# Binder Edits at the Surface of a Signal Peptidase

The target is the S26 family signal peptidase from *Mobilitalea sibirica*.

Target sequence: MCQIKNIEFKTLYPFVKEIIDFGKHIRITVTGMSMYPFLRSNKDSVVLKATEYSNIRKGDIVLVQMDSKQYILHRIVRRKKHFFYMCGDAQTVSEGPIRKDQIIAKVIHVWREGRCISCSNLYWRILSFNWILLFPFRRFIIMTYCRVIRKIYHRILGGSLS

Starting binder sequence: MKKISDKKKVKKILKLLKKAEKSNSKVSKSEFESILYQIIQFVAKYNISEEEYKKLRKEFKKVLAKWDKDDDDDDIPFEIIIQIQ

All structures here are computer models, and the effects on binding are estimates drawn from them that no experiment has yet tested.

## The helical face and its neighboring loop and strand

The opening variant combines A44M in helix 2, L64A in helix 3 and P77I in the loop before the strand. In the baseline, A44 touches the target's I7, L64 lies against E18 and F22, and P77 rests on H25 and V47. The A44M, L64A and P77I variant of this binder is predicted to be a much weaker binder than the baseline, which therefore stands. The model gives no dependable placement for the new side chains. Loss of nonpolar bulk at position 64 may contribute, but the three edits are not separated.

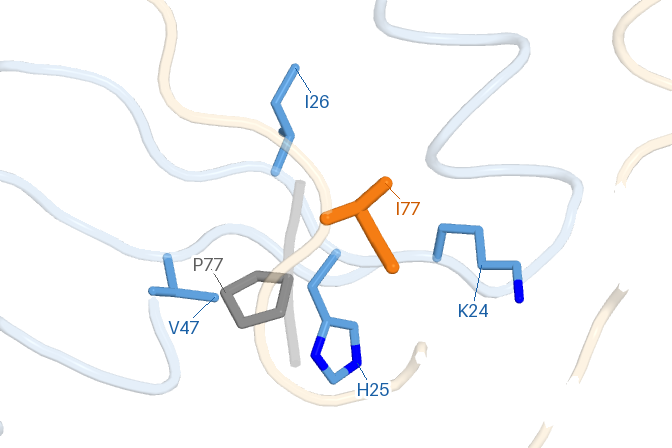
Close-up of the edit P77I, with the old side chain in gray, the new one in orange and the target's K24, H25, I26 and V47 in blue. These views use one predicted model apiece and draw its polar contacts as dashes; the text counts only contacts that most of the models share.

The next variant pairs K to W at position 29, in helix 2, with I to T at position 81, in the strand. K29 has no steady contact with the target, while I81 packs against the target's Q3 and T29. K29W with I81T: a worse binder, by prediction, and neither edit is kept. The variant's pose is too uncertain to show what W29 or T81 would touch, so the contacts do not explain the drop.

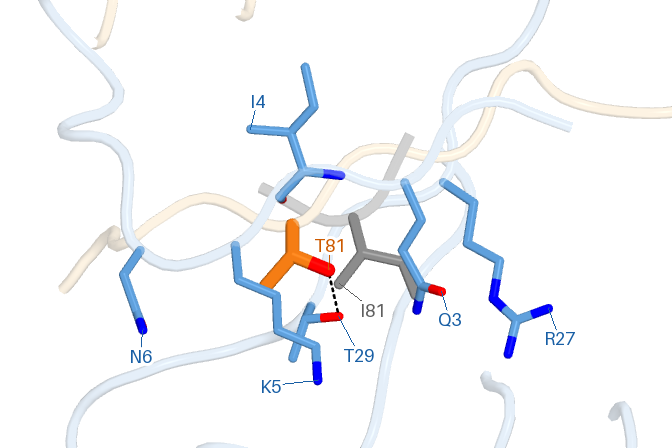
Close-up of the edit I81T, with the target's Q3, I4, K5, N6, R27 and T29.

Two aromatic edits follow: I to F at position 39, in helix 2, and F to Y at position 60, in helix 3. I39 packs on the target's F15, and F60 sits among F15, E18 and I19. Judged against the baseline, the I39F and F60Y variant's predicted hold on the target is much looser, and the baseline is unchanged. No reliable pose exists from which to read new contacts. Tyrosine's added hydroxyl may suit the largely nonpolar surroundings of position 60 poorly, though I39F could equally be responsible.

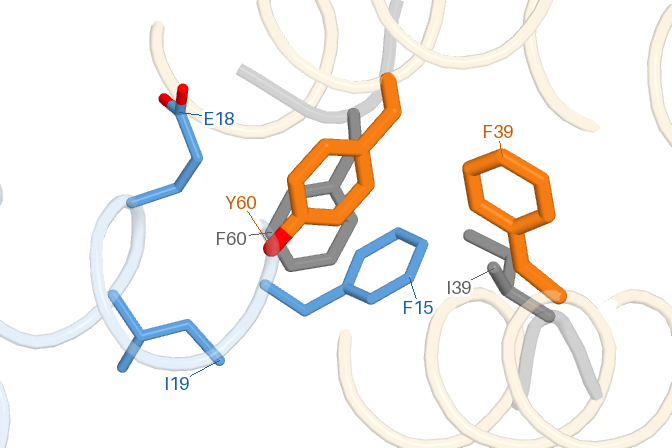
Close-up of the edits F60Y and I39F, with the target's F15, E18 and I19.

L to I at position 36, in helix 2, is then joined with P to Q at position 77, in the loop. L36 packs on the target's I19, and P77 on H25 and V47. Once L36I and P77Q are in the sequence, affinity is expected to be about unchanged, and the baseline is retained. I36 makes only marginal contact with I19, while Q77 shifts to the target's K24. Isoleucine preserves the nonpolar character of position 36, which may help explain the small effect.

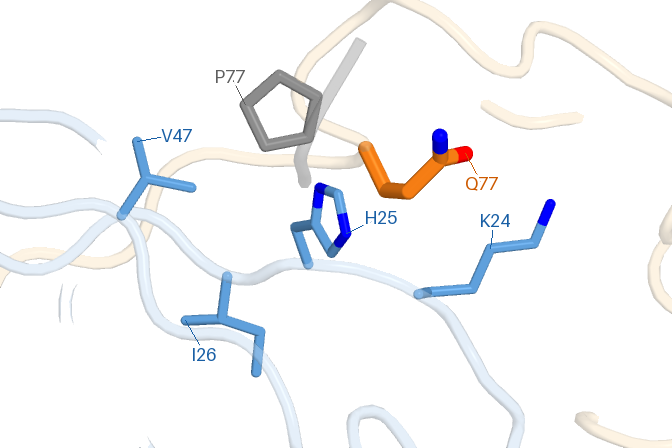
Close-up of the edit P77Q, with the target's K24, H25, I26 and V47.

Position 36 is edited again, now from L to K, alongside I to L at position 80, in the strand. The old residues pack on the target's I19 and I26 respectively. According to the prediction, L36K with I80L makes the binder far worse at holding the target, and both edits are dropped. The new contacts cannot be read with confidence. A charged lysine is a plausible mismatch for the nonpolar I19, but the pair leaves the share of I80L unknown.

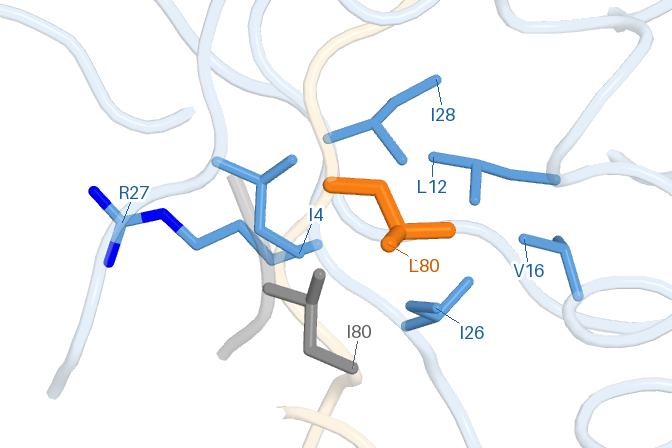
Close-up of the edit I80L, the variant laid onto the earlier design's pose, with the target's I4, L12, V16, I26, R27 and I28.

## The strand and its flanking residues

D to F at position 74 and I to L at position 84 alter the loops on either side of the strand. The backbone of D74 hydrogen-bonds to the target's H25. I84 packs on F9 and I28, and its backbone hydrogen-bonds to T31. Scoring of D74F with I84L against the target places it about level with the baseline, a prediction that leaves the design as it was. F74 now packs on H109, and L84 on V30, T31 and L73. Elsewhere, I80 gains the target's L12, but E79 loses its salt bridge with R27. These gains and losses may roughly cancel.

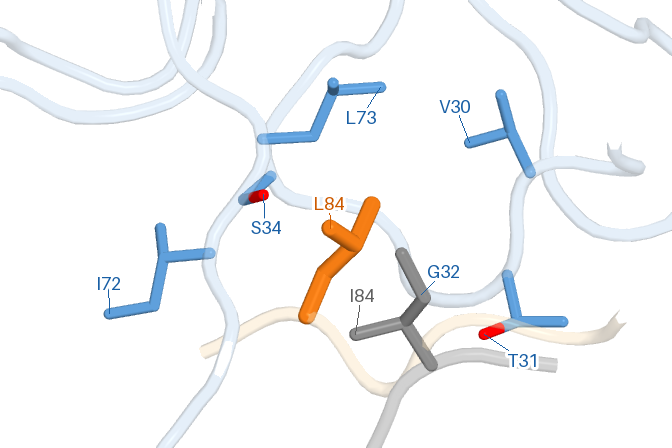
Close-up of the edit I84L, the old binder laid onto the new pose, with the target's V30, T31, G32, S34, I72 and L73.

Y to K at position 37, in helix 2, is tested with L to I at position 64, in helix 3. Y37 packs on the target's C2 and I4, and L64 on E18 and F22. The Y37K and L64I variant of this binder is predicted to be about the same as the baseline in binding, so the baseline remains. K37 keeps C2 but loses I4; I64 touches I19 and F22, and I81 gains backbone pairing with I4. Isoleucine's retained nonpolar bulk may explain why position 64 tolerates the exchange.

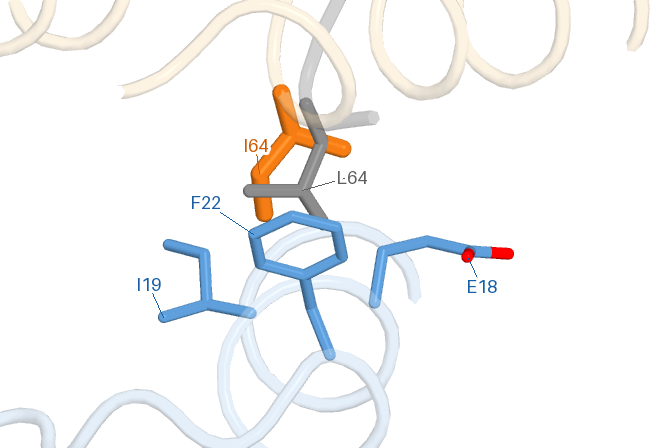
Close-up of the edit L64I, with the target's E18, I19 and F22.

F to H at position 60, in helix 3, comes with I to L at position 82, in the strand. F60 packs on the target's F15, E18 and I19, while I82 reaches F9, L12 and I28. F60H with I82L: a much worse binder, the prediction says, and the baseline is kept. The modeled placement is too doubtful to assign new contacts. Histidine is more polar than phenylalanine, a possible disadvantage beside F15 and I19, but I82L may also matter.

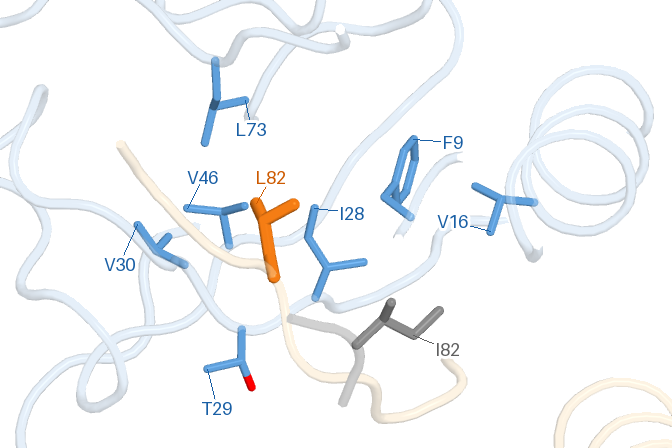
Close-up of the edit I82L, the variant laid onto the earlier design's pose, with the target's F9, V16, I28, T29, V30, V46 and L73.

Three neighboring edits come next: E79H in the loop, and I82A and Q83N in the strand. E79 forms a salt bridge with the target's R27; I82 packs on F9, L12 and I28; Q83 packs on T31. Judged against the baseline, the E79H, I82A and Q83N variant's predicted hold on the target is firmer, and all three edits are carried forward. H79 packs on R27 and hydrogen-bonds to T29. A82 keeps F9 and pairs through its backbone with T29. N83 packs on N6, pairs through its backbone with I7 and F9, and hydrogen-bonds to T31. Elsewhere, P77 reaches R27, and Q85 gains backbone pairing with L73. The added hydrogen bonding may outweigh the nonpolar contact lost at position 82.

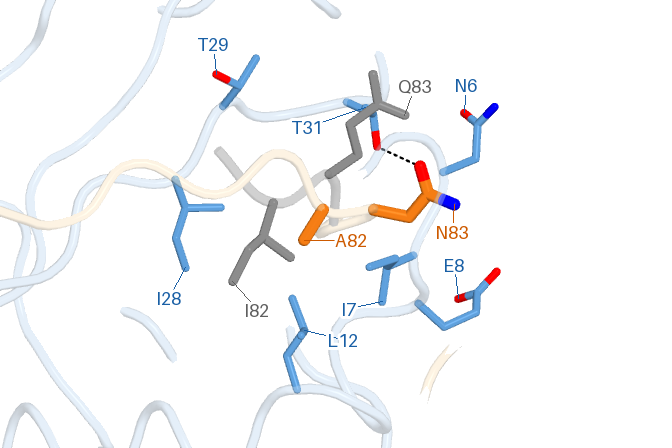
Close-up of the edits I82A and Q83N, with the target's N6, I7, E8, L12, I28, T29 and T31.

## From the helices to the chain's end

On this new baseline, V43W in helix 2, L64V in helix 3 and Q85E in the terminal loop are combined. V43 packs on the target's T11, L64 on E18 and F22, and Q85 pairs through its backbone with L73. Once V43W, L64V and Q85E are in the sequence, affinity is predicted to be lower, and none is retained. W43 keeps T11 and adds F15, V64 touches I19 and F22, and E85 preserves the backbone pairing. However, Y53 loses F15, P77 loses R27 and A82 loses F9. These losses offer a possible reason, without singling out an edit.

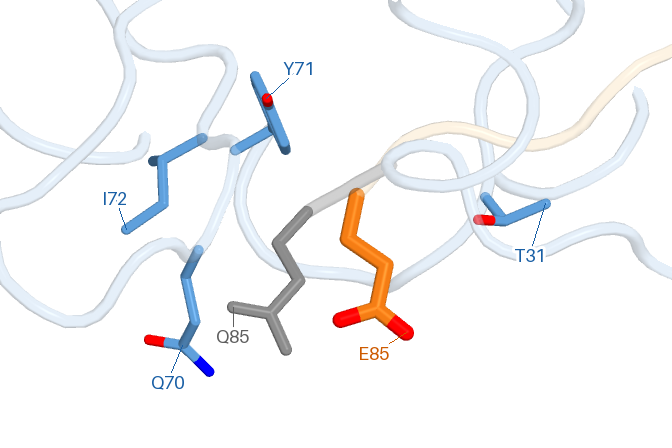
Close-up of the edit Q85E, with the target's T31, Q70, Y71 and I72.

R to K at position 57, in helix 3, is paired with Q to M at position 85. R57 packs on the target's P14 and E18 and forms a salt bridge with E18; Q85 again pairs with L73. According to the prediction, R57K with Q85M makes the binder neither appreciably better nor worse at holding the target, and the baseline stays in place. K57 touches only P14, and M85 loses the backbone pairing, with just slight contact to S34, Q70 and H74. Lysine's retained positive charge may soften the loss at position 57.

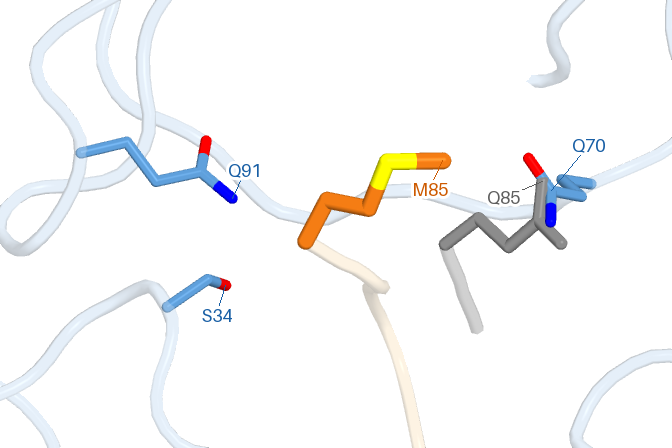
Close-up of the edit Q85M, the old binder laid onto the new pose, with the target's S34, Q70 and Q91.

The next variant contains E33D and Y37R in helix 2 and I80E in the strand. E33 has no steady target contact, and Y37 packs on the target's C2 and I4. I80 packs on I26 and pairs through its backbone with R27 and T29. Scoring of E33D, Y37R and I80E against the target places the variant about level with the baseline, as a prediction, and the edits are set aside. Neither D33 nor R37 makes a steady contact, and E80 only grazes K5. P77 loses H25, I26 and R27, while D74 gains backbone pairing with H25, D75 packs on V47 and I76 on I19. The new contacts nearby may offset those lost.

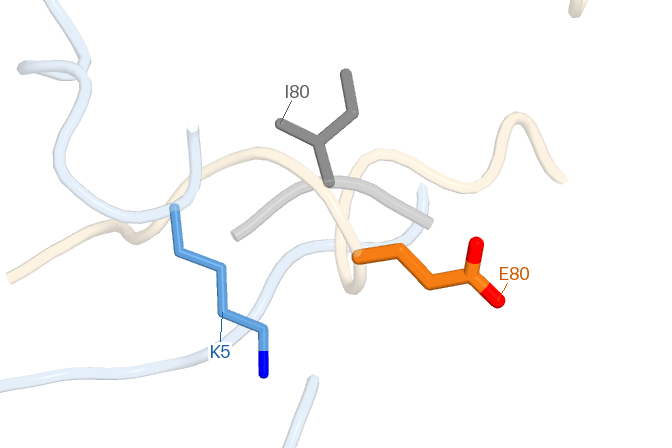
Close-up of the edit I80E, the old binder laid onto the new pose, with the target's K5.

## The junction of loop and strand

P to V at position 77 and F to L at position 78 change adjacent loop residues. P77 packs on the target's H25, I26, R27 and V47; F78 packs on I19 and pairs through its backbone with R27. The P77V and F78L variant of this binder is predicted to be a stronger binder than the baseline, and it becomes the new baseline. V77 keeps only R27, whereas L78 packs on I26 and I28 and preserves the backbone pairing. L36 gains F15, the side chain of Y37 hydrogen-bonds to the backbone of C2, and D75 hydrogen-bonds to H25. In exchange, H79 loses R27 and T29, and I80 loses I26. Leucine's nonpolar match to I26 and I28 is one likely contributor.

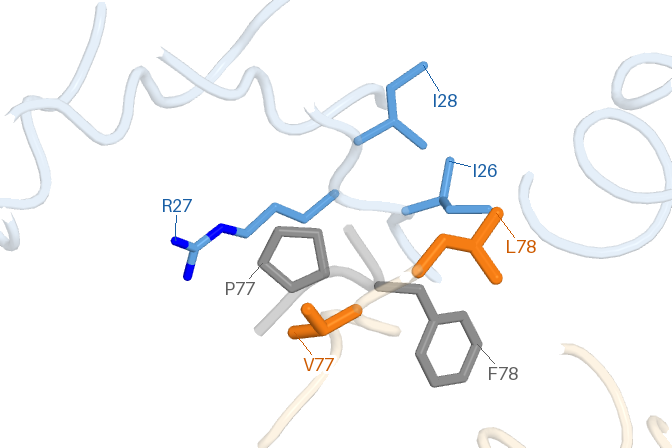
Close-up of the edits F78L and P77V, the old binder laid onto the new pose, with the target's I26, R27 and I28.

In the strand, I to V at position 81 is combined with A to S at position 82. I81 packs on the target's Q3, K5, T29, T31 and N42 and pairs through its backbone with I4, N6 and I7. A82 pairs with T29 and T31. I81V with A82S: a worse binder, according to the prediction, and the baseline stands. V81 touches only K5 and T29, without the backbone pairing, and S82 pairs only with T29. H79 regains R27 and T29, and I80 regains I26, but L36 loses F15, and L64 and I76 both lose I19. The reduced backbone pairing may account for part of the decline.

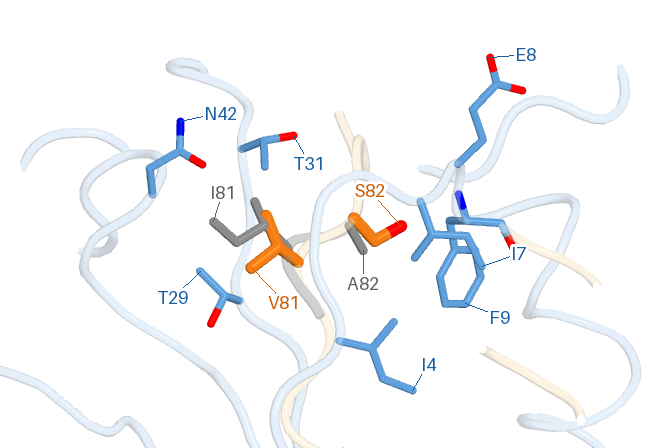
Close-up of the edits I81V and A82S, with the target's I4, I7, E8, F9, T29, T31 and N42.

I to V at position 80 now accompanies I to T at position 81. I80 packs on the target's I4, I7 and L12 and pairs through its backbone with T29; I81 has the contacts just described for the baseline. Judged against the baseline, the I80V and I81T variant's predicted hold on the target is much firmer, and both edits are carried forward. V80 packs on I4, L12 and I28, keeps the pairing with T29 and adds a backbone hydrogen bond to Q3. T81 hydrogen-bonds to Q3, packs on T31 and N42, and retains its pairing with I4, N6 and I7. I76 also gains K24. Threonine's polarity may suit Q3, but the same I81T edit belongs to a weaker variant when joined with K29W on the starting design, so its benefit may depend on context.

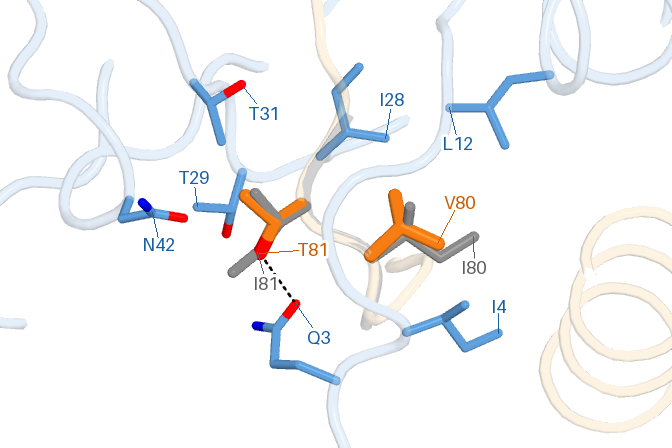
Close-up of the edits I81T and I80V, with the target's Q3, I4, L12, I28, T29, T31 and N42.

This variant is the best design overall, predicted to bind far better than the start. It differs from the start only at positions 77 to 83.

Best binder sequence: MKKISDKKKVKKILKLLKKAEKSNSKVSKSEFESILYQIIQFVAKYNISEEEYKKLRKEFKKVLAKWDKDDDDDDIVLHVTANIQ

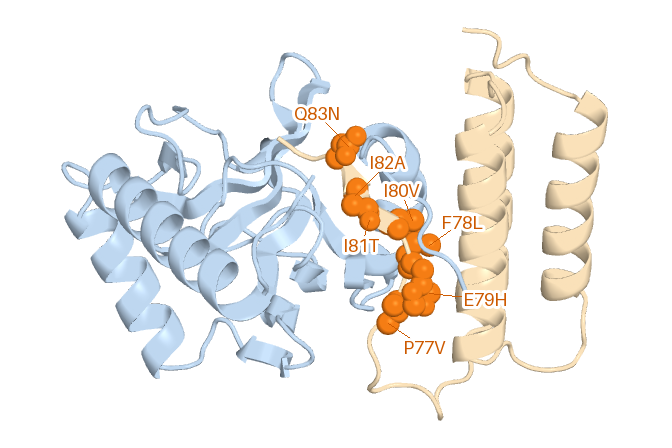
The whole final complex, with the target in pale blue, the binder in pale orange and the side chains that differ from the start as orange spheres.

## What this target wants from a binder

The predictions favor a binder strand that pairs through its backbone with two stretches of the target, I4 to F9 and T29 to T31. Binder positions 79 to 83 carry this pairing. The best design places valine at 80, against I4, L12 and I28; threonine at 81, near Q3; small alanine at 82; and asparagine at 83, near E8 and T31. These residues arrived in groups, so their separate contributions remain uncertain. In the loop before them, V77 and L78 are favored as a pair, with L78 facing I26 and I28.

On the helices, F60 and L64 cover the target's F15, E18, I19 and F22. The predictions favor keeping F60, since both variants with a more polar ring there fare much worse, though each carries a second edit. Position 64 appears to want nonpolar bulk: isoleucine is tolerated, while the variants with alanine or valine weaken. Position 36 accepts isoleucine, but lysine there appears only in a much weaker pair. A positive charge at 57, opposite E18, is sensible, and position 37 seems tolerant.

The main things to avoid are polar replacements at F60, charge at L36 and strand edits that cost backbone pairing. Because most edits were tested together, these remain preferences to test singly rather than rules.